Interface mutations in a minibinder against a MoaF-like domain-containing protein

The target was a MoaF-like domain-containing protein from Campylobacterales.

Target sequence: MKWSIGIITIMVMFLGFSGCNNTANTKDEVSLVGKIFEYDYGTAGYRVEYKSDDVLHWKAIKGEETGRESDEAYKMQKLGENVYFVSWVEADGLGANVVLNLKDKKVNAFLKIDREIIPLSGTVTIIK

Starting minibinder sequence: QQNKNLTEEEKQKAKQDIMLTMIFMRRKLLRQAKKNGGSHKEKKRIRKVLKKLKERLLKAVNQ

The two are predicted to dock like this:
Amino acid sequence: MKWSIGIITIMVMFLGFSGCNNTANTKDEVSLVGKIFEYDYGTAGYRVEYKSDDVLHWKAIKGEETGRESDEAYKMQKLGENVYFVSWVEADGLGANVVLNLKDKKVNAFLKIDREIIPLSGTVTIIK
Amino acid sequence: QQNKNLTEEEKQKAKQDIMLTMIFMRRKLLRQAKKNGGSHKEKKRIRKVLKKLKERLLKAVNQ
């Protein structure tokens, strides 16, 4: 029972710190986690859900791969306010490197597979 | 001979679309070949044929 008391104490201190920061950041910053985006590259489009800070789900909604979907482990680097650099590798080795500019609603990507690089550019919208 | 009325931006977009379509078509055909018990030789032929088609389509955009 003593470690249960220690856990509760740590949780209270952690929650107090979090409460101090709530009002400063919520109006100006869009977090990726828990949101669903649509990337429209023209002839290809994707619905992408950031399920956690290390797993996303994509579904092709336009183009040759329409109907395909998968969960991917991803990495992310914040490049600036509302600008995120996201990277993952798919099961057949296709690498996706994506920059999201949520302020300007733009998405840019490089898809890499084998020795080929395909540059993509388009728009991003938040749908949920 | 009719010149293409594509801007450089439209040419770049067309090339990106060709490359994207070719890559995804290759993934699809290799997946189908795997399901059908296709050999390494068959998969290599698929890659070669699609590479030649991609090169032909990209050349047409640049003309």
């Amino acid at each position: 029972m003593k470690w249960s008391i220690g856990i509760i104490t740590i949780m209270v201190m952690f929650l107090g710190f979090s409460g101090c920061n709530n009002t400063a950041n919520t109006k100006d910053e869009v977090s990726l986690v828990g949101k669903i985006f649509e990337y429209d590259y023209g002839t290809a489009g994707y619905r992408v859900e950031y399920k956690s800070d290390d797993v996303l789900h994509w579904k092709a909604i336009k183009g040759e791969e329409t109907g395909r979907e998968s969960d991917e482990a991803y990495k992310m680097q914040k490049l600036g306010e509302n600008v995120y650099f996201v990277s993952w590798v798919e099961a057949d080795g296709l690498g996706a490197n994506v920059v999201l500019n949520l302020k300007d609603k733009k998405v840019n990507a490089f898809l890499k597979i084998d020795r080929e690089i395909i540059p993509l550019s388009g728009t991003v919208t938040i749908i949920k | 001979q009719q010149n293409k009325n594509l801007t450089e931006e439209e040419k770049q977009k067309a090339k990106q679309d060709i490359m994207l379509t070719m890559i995804f078509m290759r993934r699809k055909l290799l997946r189908q070949a795997k399901k059908n018990g296709g050999s390494h030789k068959e998969k290599k032929r698929i890659r070669k044929v699609l590479k030649k088609l991609k090169e032909r389509l990209l050349k047409a955009v640049n003309q």

All structures were generated computationally, and the effects on binding were predicted from those models rather than measured.

1. The mutations Q12->K/F24->G/K54->R weakened the modelled interaction relative to the starting design. On the binder's first helix, F24 had rested against target E64 and E65, while Q12 had no stable partner; on the second, K54 had formed a salt bridge with target E116. Glycine removed the ring, whereas arginine preserved the charge. The variant could not be placed reliably on the target, leaving the cause unclear, and the starting design remained the current lead.

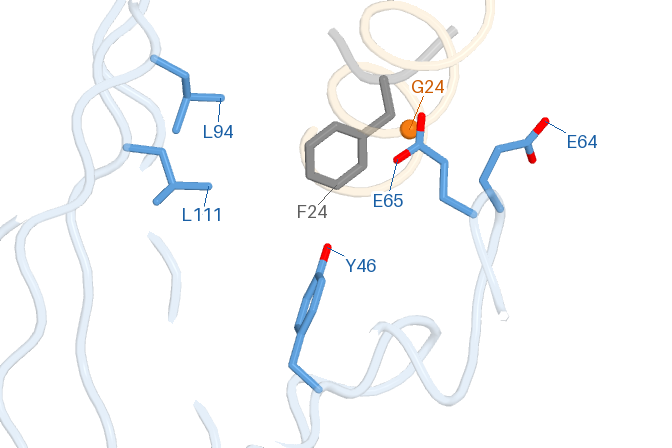
Binder mutation F24->G near target E64 and E65, with the old side chain in gray, the new residue in orange and target residues in blue. These views use one predicted model apiece and draw its polar contacts as dashes; the text follows the consensus of the predictions, so the two can differ.

2. With R27->E/R31->Q, the modelled interaction became much weaker, and no dependable binding arrangement emerged. Binder R27 had formed salt bridges with an acidic cluster on the target, E65, E90 and D92, while leaning on L94. A glutamate there would probably be repelled. Binder R31 had lain against the similarly charged target R68, but any relief from neutralizing it was evidently insufficient.

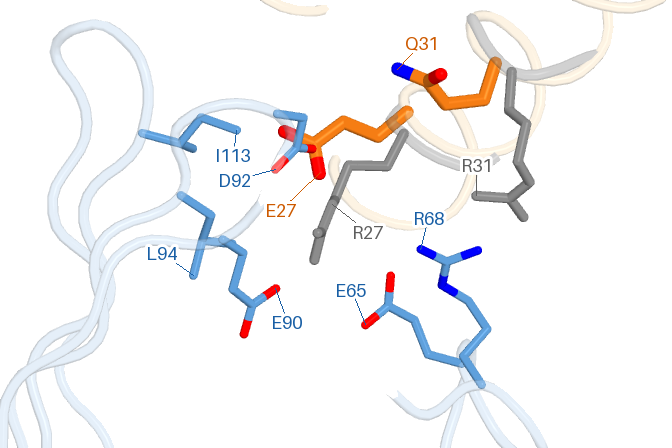
R27->E/R31->Q superimposed on the earlier design's pose, beside target E65, R68, E90 and D92.

3. The variant Q16->R/L20->S underperformed severely in silico, and its placement was uncertain. In the current lead, L20 nestled against I118 and L120 on a target strand, and binder Q16 touched the intervening target P119. Small, polar serine would cover this hydrophobic surface poorly, although the longer, charged side chain at position 16 may also have contributed.

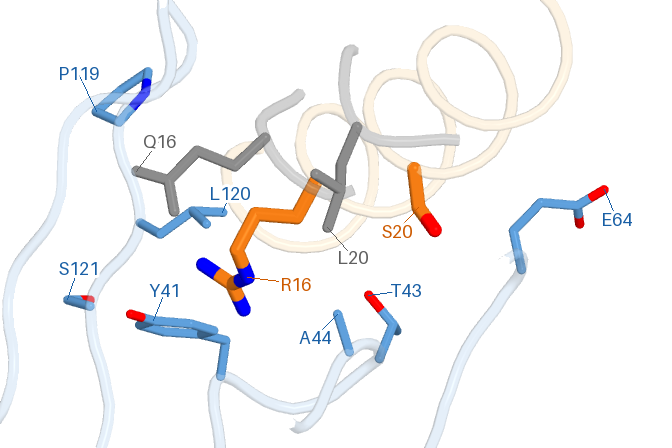
L20->S/Q16->R superimposed on the earlier design's pose, near target A44, P119 and L120.

4. Introducing L20->I/F24->A/K48->R gave a weaker modelled interaction with no well-defined geometry. Isoleucine is as hydrophobic as leucine but branches nearer the backbone, which may have altered the fit against target I118 and L120. Alanine removed the ring that had met target E64 and E65, and binder K48 had made no lasting contact. The individual effects could not be separated.

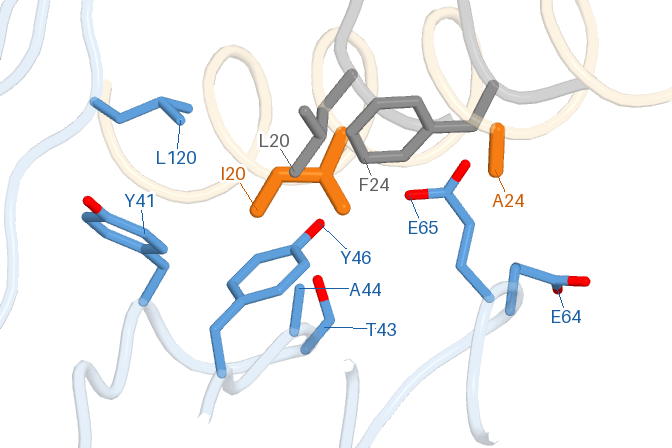
L20->I/F24->A with target A44, E64, E65 and L120.

5. For Q16->L/L20->Y/R27->I, the modelled interaction weakened sharply. Isoleucine could not reproduce the salt bridges from binder R27 to target E65, E90 and D92, even if it suited neighboring L94. Tyrosine added bulk where leucine had met target I118 and L120, and position 16, beside target P119, lost its amide. The new contacts were unresolved, but the missing charge was a plausible contributor.

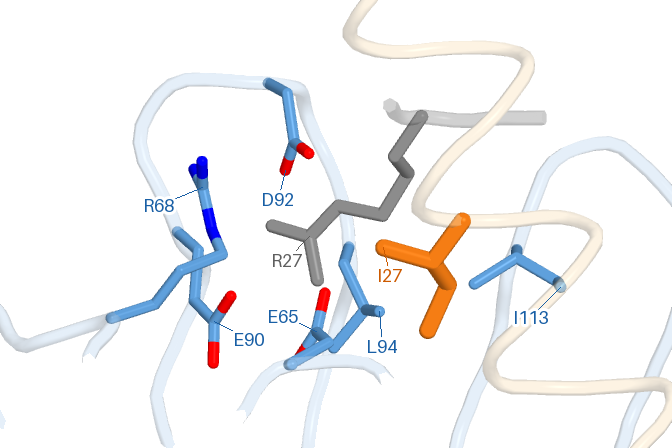
R27->I among target E65, E90, D92 and L94.

6. The combination R26->N/K28->I/R47->S greatly underperformed the current lead in silico and yielded no trustworthy complex. Binder R26 had paired with target D114 and E116, and binder R47 had reached D114 from the second helix. Since binder K28 only grazed target E64, removing both positive partners of D114 seemed the likelier explanation.

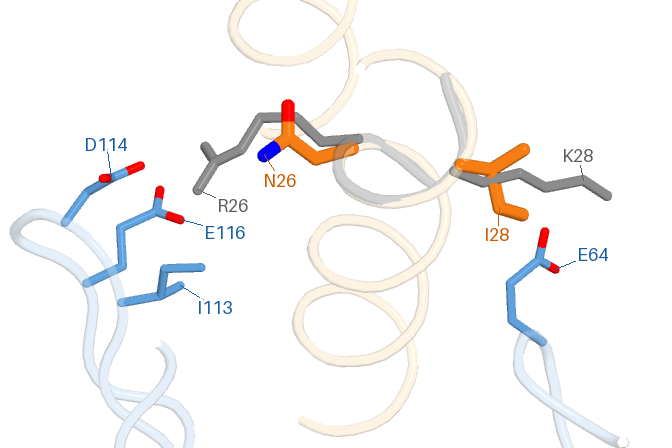
R26->N/K28->I superimposed on the earlier design's pose, with target E64, D114 and E116.

7. The pair K13->M/R31->D weakened the modelled interaction and left the binder's position in doubt. Methionine could not donate the hydrogen bond that binder K13 had made to the backbone of target Y41. Aspartate might have complemented target R68, but it is short and brought negative charge toward a largely acidic surface. Either mutation could have been responsible.

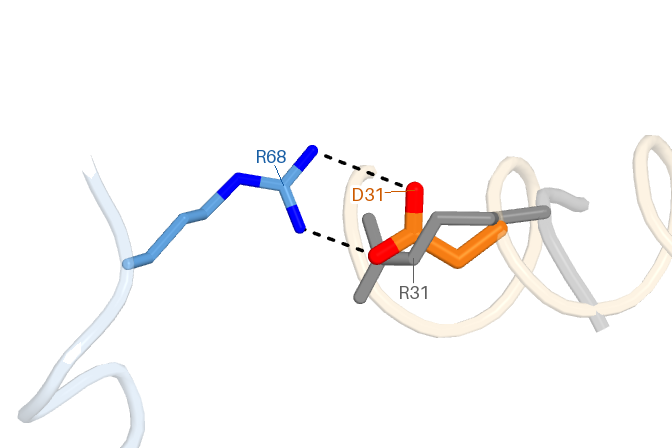
R31->D beside target R68.

8. A much weaker modelled interaction followed M19->Q/R26->L/R27->Y, with no reliable orientation. The two binder arginines had together engaged target E65, E90, D92, D114 and E116, and neither leucine nor tyrosine offered these acids a countercharge. Glutamine also put a polar group where binder M19 had covered target I118, possibly compounding the loss.

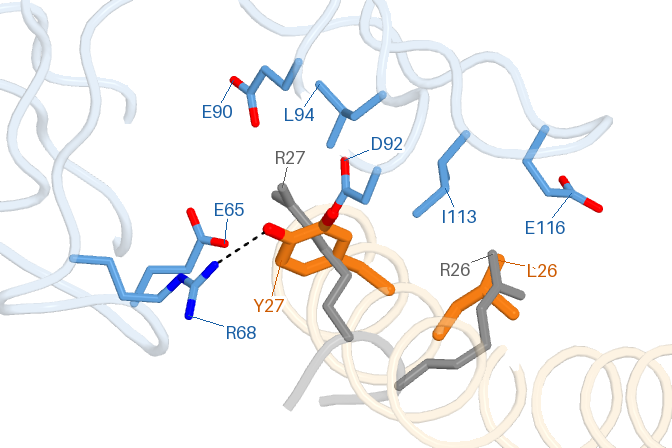
R27->Y/R26->L with target E65, E90, D92 and E116.

9. The variant F24->D/R26->V/R27->K underperformed by a wide margin in silico. Its contacts could not be assigned, but the earlier ones suggested an electrostatic penalty. Aspartate introduced an acid beside target E64 and E65, and valine gave up the salt bridges to target D114 and E116. Lysine retained the charge at binder position 27, though with a shorter reach.

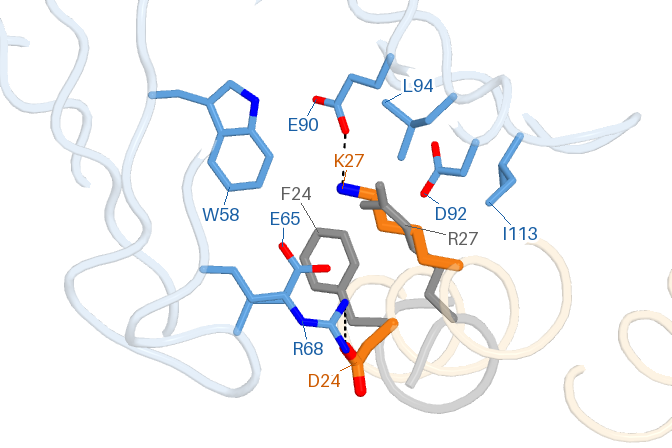
R27->K/F24->D near target E65, E90, D92 and L94.

10. With Q16->M/M19->S/R27->K, the modelled interaction was weaker and the binding mode unsettled. Lysine lacks arginine's broad guanidinium group and may have spanned target E65, E90 and D92 less effectively. However, serine also shortened the side chain lying on target I118, and methionine replaced the amide beside target P119, so lysine alone could not be blamed. The starting design was still the current lead.

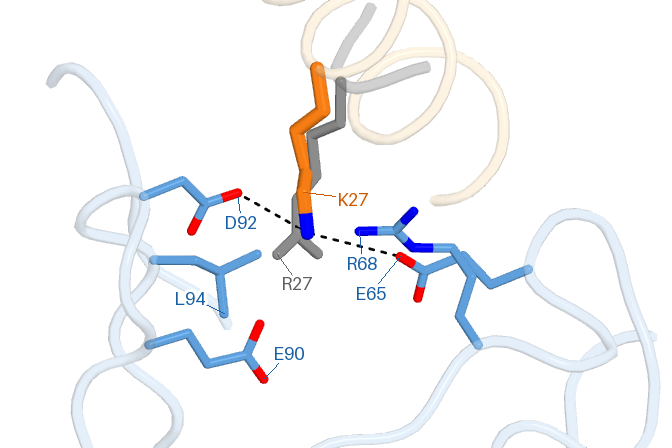
R27->K beside target E65, E90 and D92.

11. The mutations L6->M/I23->L/F24->G strengthened the modelled interaction, and all three passed into the current lead. Binder I23 had contacted target I113 and I118; leucine instead met L94 and I118. Binder G24 only brushed target E64 and E65, and M6, in a binder loop, had no regular partner. Elsewhere, binder Q16 gained a hydrogen bond to the backbone of target S121, while binder M19 and L20 reached target P119 and A44, respectively. The helix may have seated more snugly, but F24->G had also appeared in the weaker first variant, so its effect could not be judged apart from the accompanying mutations.

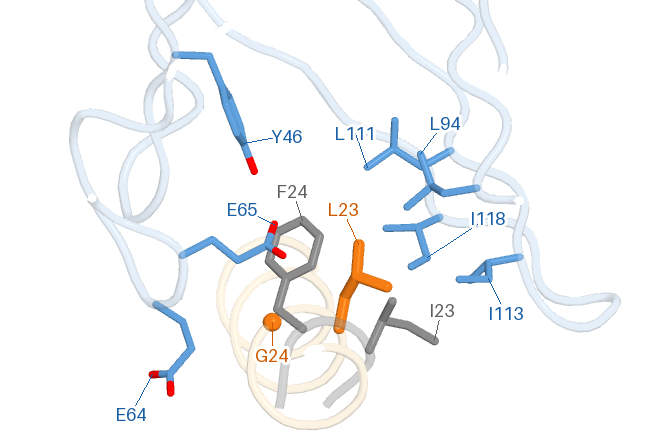
I23->L/F24->G with target E64, E65, L94, I113 and I118.

12. Applied to this background, Q16->H/R26->N/R47->K made the modelled interaction far weaker, without a credible placement. Binder Q16 had been hydrogen-bonded to the backbones of target Y41 and S121, a geometry that a rigid histidine ring might not match. Asparagine removed the salt bridge from binder R26 to target E116, while lysine kept the charge, but not the shape, of the arginine facing target D114.

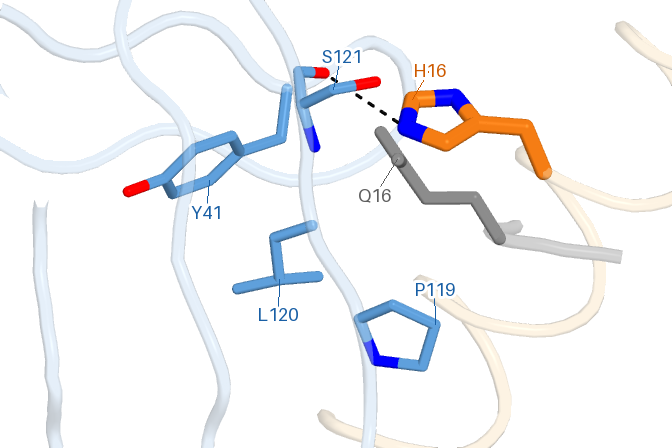
Q16->H near target Y41, P119, L120 and S121.

13. The variant Q16->M/M19->W/R31->K underperformed in silico. Methionine lay against target Y41, L120 and S121 but lost the glutamine's hydrogen bonds, suggesting that filling this space was not enough. Tryptophan kept target I118 and exchanged P119 for E116, while lysine abandoned the contacts of binder R31 with target E65 and R68. Binder R26 also lost its salt bridge to E116. New packing of binder R26 and R27 against target I113 and R68, respectively, apparently did not compensate.

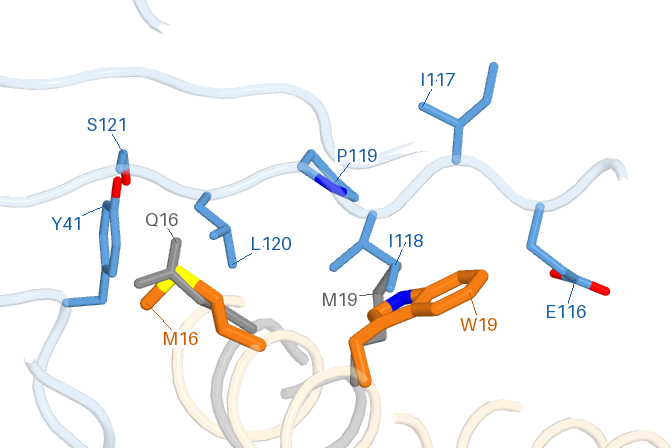
Q16->M/M19->W with target Y41, E116, I118 and S121.

14. The modelled interaction became much weaker with Q16->W/M25->W/K28->Y, and the complex was poorly defined. Tryptophan at binder position 16 probably could not link the backbones of target Y41 and S121 as the slender glutamine had. The other mutations both concerned target E64, enlarging the methionine that had rested on it and removing the lysine that had paired with its charge.

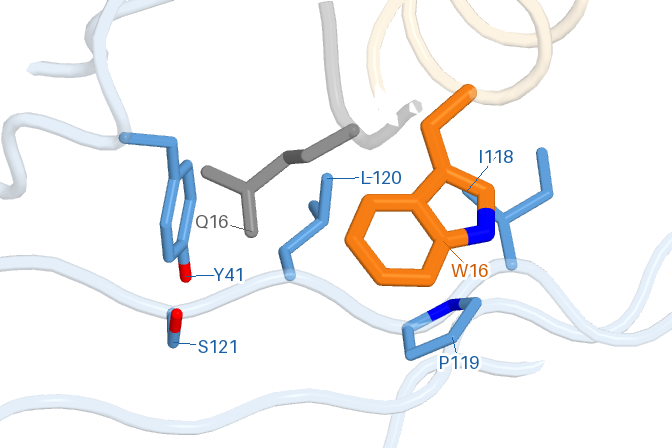
Q16->W beside target Y41, L120 and S121.

15. Combining M19->V/L20->I/R31->Y weakened the modelled interaction. The shorter valine held target I118 but no longer reached P119, and tyrosine, which only skimmed target R68, forfeited the salt bridge to target E65. Isoleucine added target Y41 to the existing A44 and L120 contacts, and binder T21 and R27 gained packing against target E64 and E65. These gains were seemingly outweighed, perhaps partly because β-branched residues favor helices less.

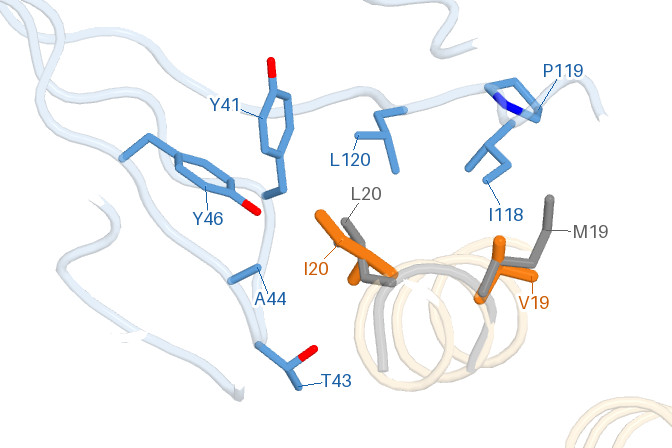
L20->I/M19->V with target Y41, A44, I118, P119 and L120.

16. The pair M22->W/M25->V outperformed the current lead in silico and was carried forward. Binder M22 had made no persistent contact, whereas tryptophan spread across target I113, E116 and I118; valine maintained the contact with target E64. The binder shifted, bringing its R26 against target I113 and its K54 against E116, at the expense of the R26 salt bridge to E116 and the contact between binder M19 and target P119. Covering the two isoleucines with a broad ring was a plausible source of the gain, although neither mutation was tested alone.

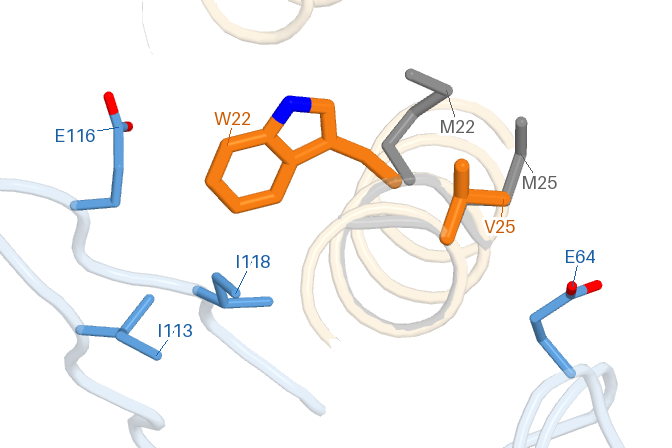
M22->W/M25->V with target E64, I113, E116 and I118.

17. With L20->I/L23->I/G24->M, the modelled interaction weakened greatly. Both isoleucines kept the same target partners, A44 and L120 for position 20 and L94, I113 and I118 for position 23, and methionine made fuller contact with target E64 and E65. The binder moved, its Q16 gaining a hydrogen bond to target S121 and its W22 leaving target I113. The altered shapes may have disturbed the seating of the helix, but the contacts did not account for so large a loss.

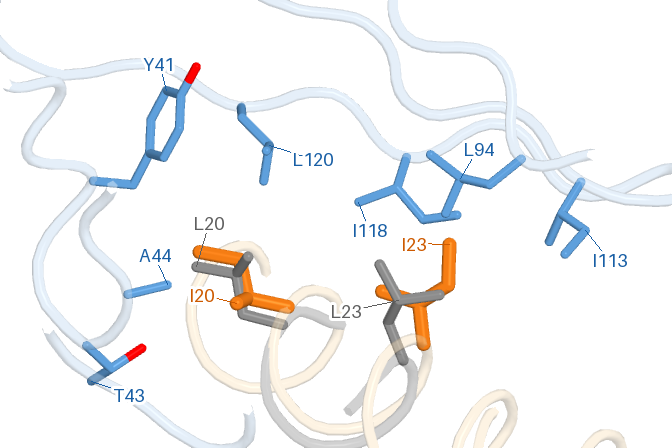
L23->I/L20->I among target A44, L94, I113, I118 and L120.

18. The mutations Q12->K/L53->K/E55->N produced a stronger modelled interaction, and this variant became the current lead. None of these positions touched the target consistently, before or after. The binder shifted, and its K54 lost packing against target E116 while keeping the salt bridge. Direct contacts offered no explanation; each mutation made the binder more positive, which may have favored longer-range attraction to the acidic site.

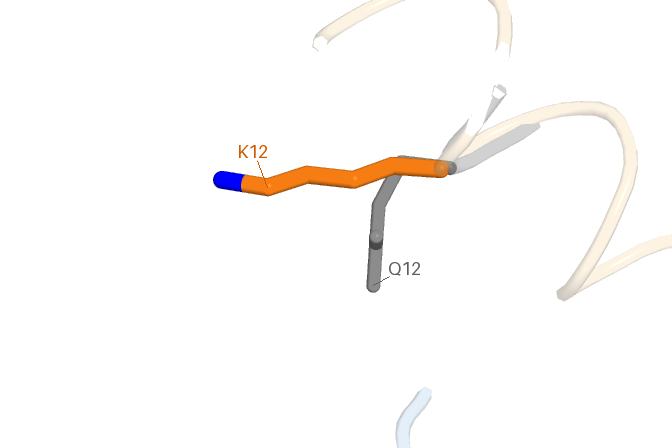
Q12->K, with no target residue near enough to be drawn.

19. The variant K41->G/R45->E/K54->R left the modelled interaction essentially unchanged and was not adopted. Positions 41 and 45, on the binder's second helix, had no steady target partners in either form, and arginine preserved the salt bridge to target E116, consistent with either basic residue serving there. Binder W22 lost its contact with target I113 without an evident net cost.

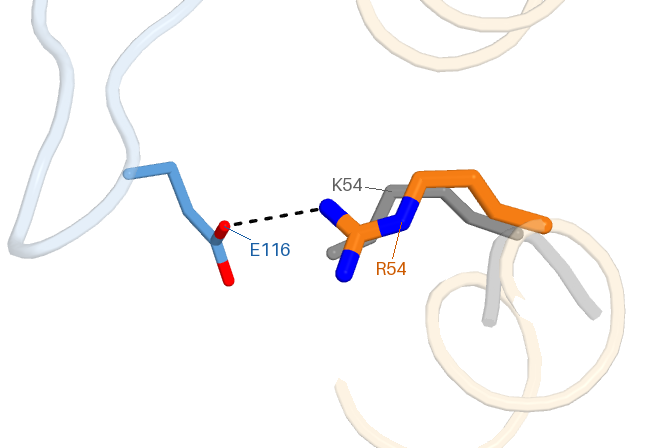
K54->R beside target E116.

The best design overall was variant 18, which carried L6->M/Q12->K/M22->W/I23->L/F24->G/M25->V/L53->K/E55->N. It far outperformed the starting design in silico, and its interface was predicted with confidence.

Final sequence: QQNKNMTEEEKKKAKQDIMLTWLGVRRKLLRQAKKNGGSHKEKKRIRKVLKKKKNRLLKAVNQ

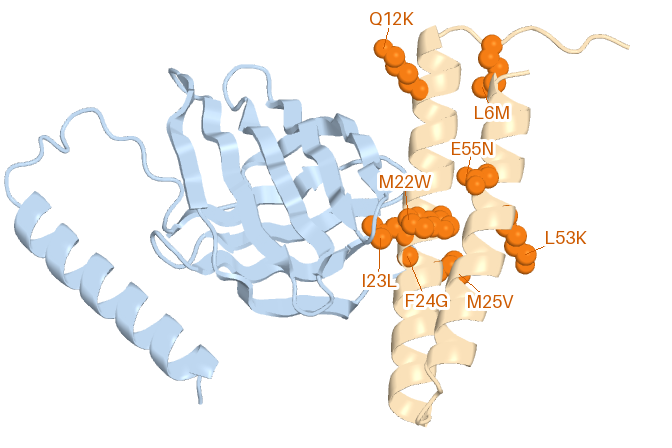
The whole final complex, with the target in pale blue, the binder in pale orange and side chains that differ from the start as orange spheres.

Taken together, the predictions favored a first helix with a hydrophobic center flanked by polar and basic residues, although mutations were always made in groups and single-position preferences remain inferences. In the binder's center, M19, L20, W22 and L23 covered the target surface formed by A44, L94, I113, I118 and L120, with a small G24 and a compact V25 alongside. At one end, binder Q16 supplied an amide for the backbones of target Y41 and S121. At the other, binder R27 engaged target E65, E90 and D92, and binder R31 paired with E65 despite the nearby target R68. Binder R26 and R47 met target D114, and lysine or arginine at binder position 54 met target E116.

The predictions disfavored variants that replaced binder R26, R27 or R31, introduced acids facing the acidic patches, or exchanged Q16 for a residue lacking its amide. They likewise disfavored variants with polar or β-branched residues at binder positions 19 and 20. The preferred binder kept these hydrogen bonds and positive charges while presenting leucines, methionine and a broad aromatic ring at position 22 to the target's hydrophobic strands.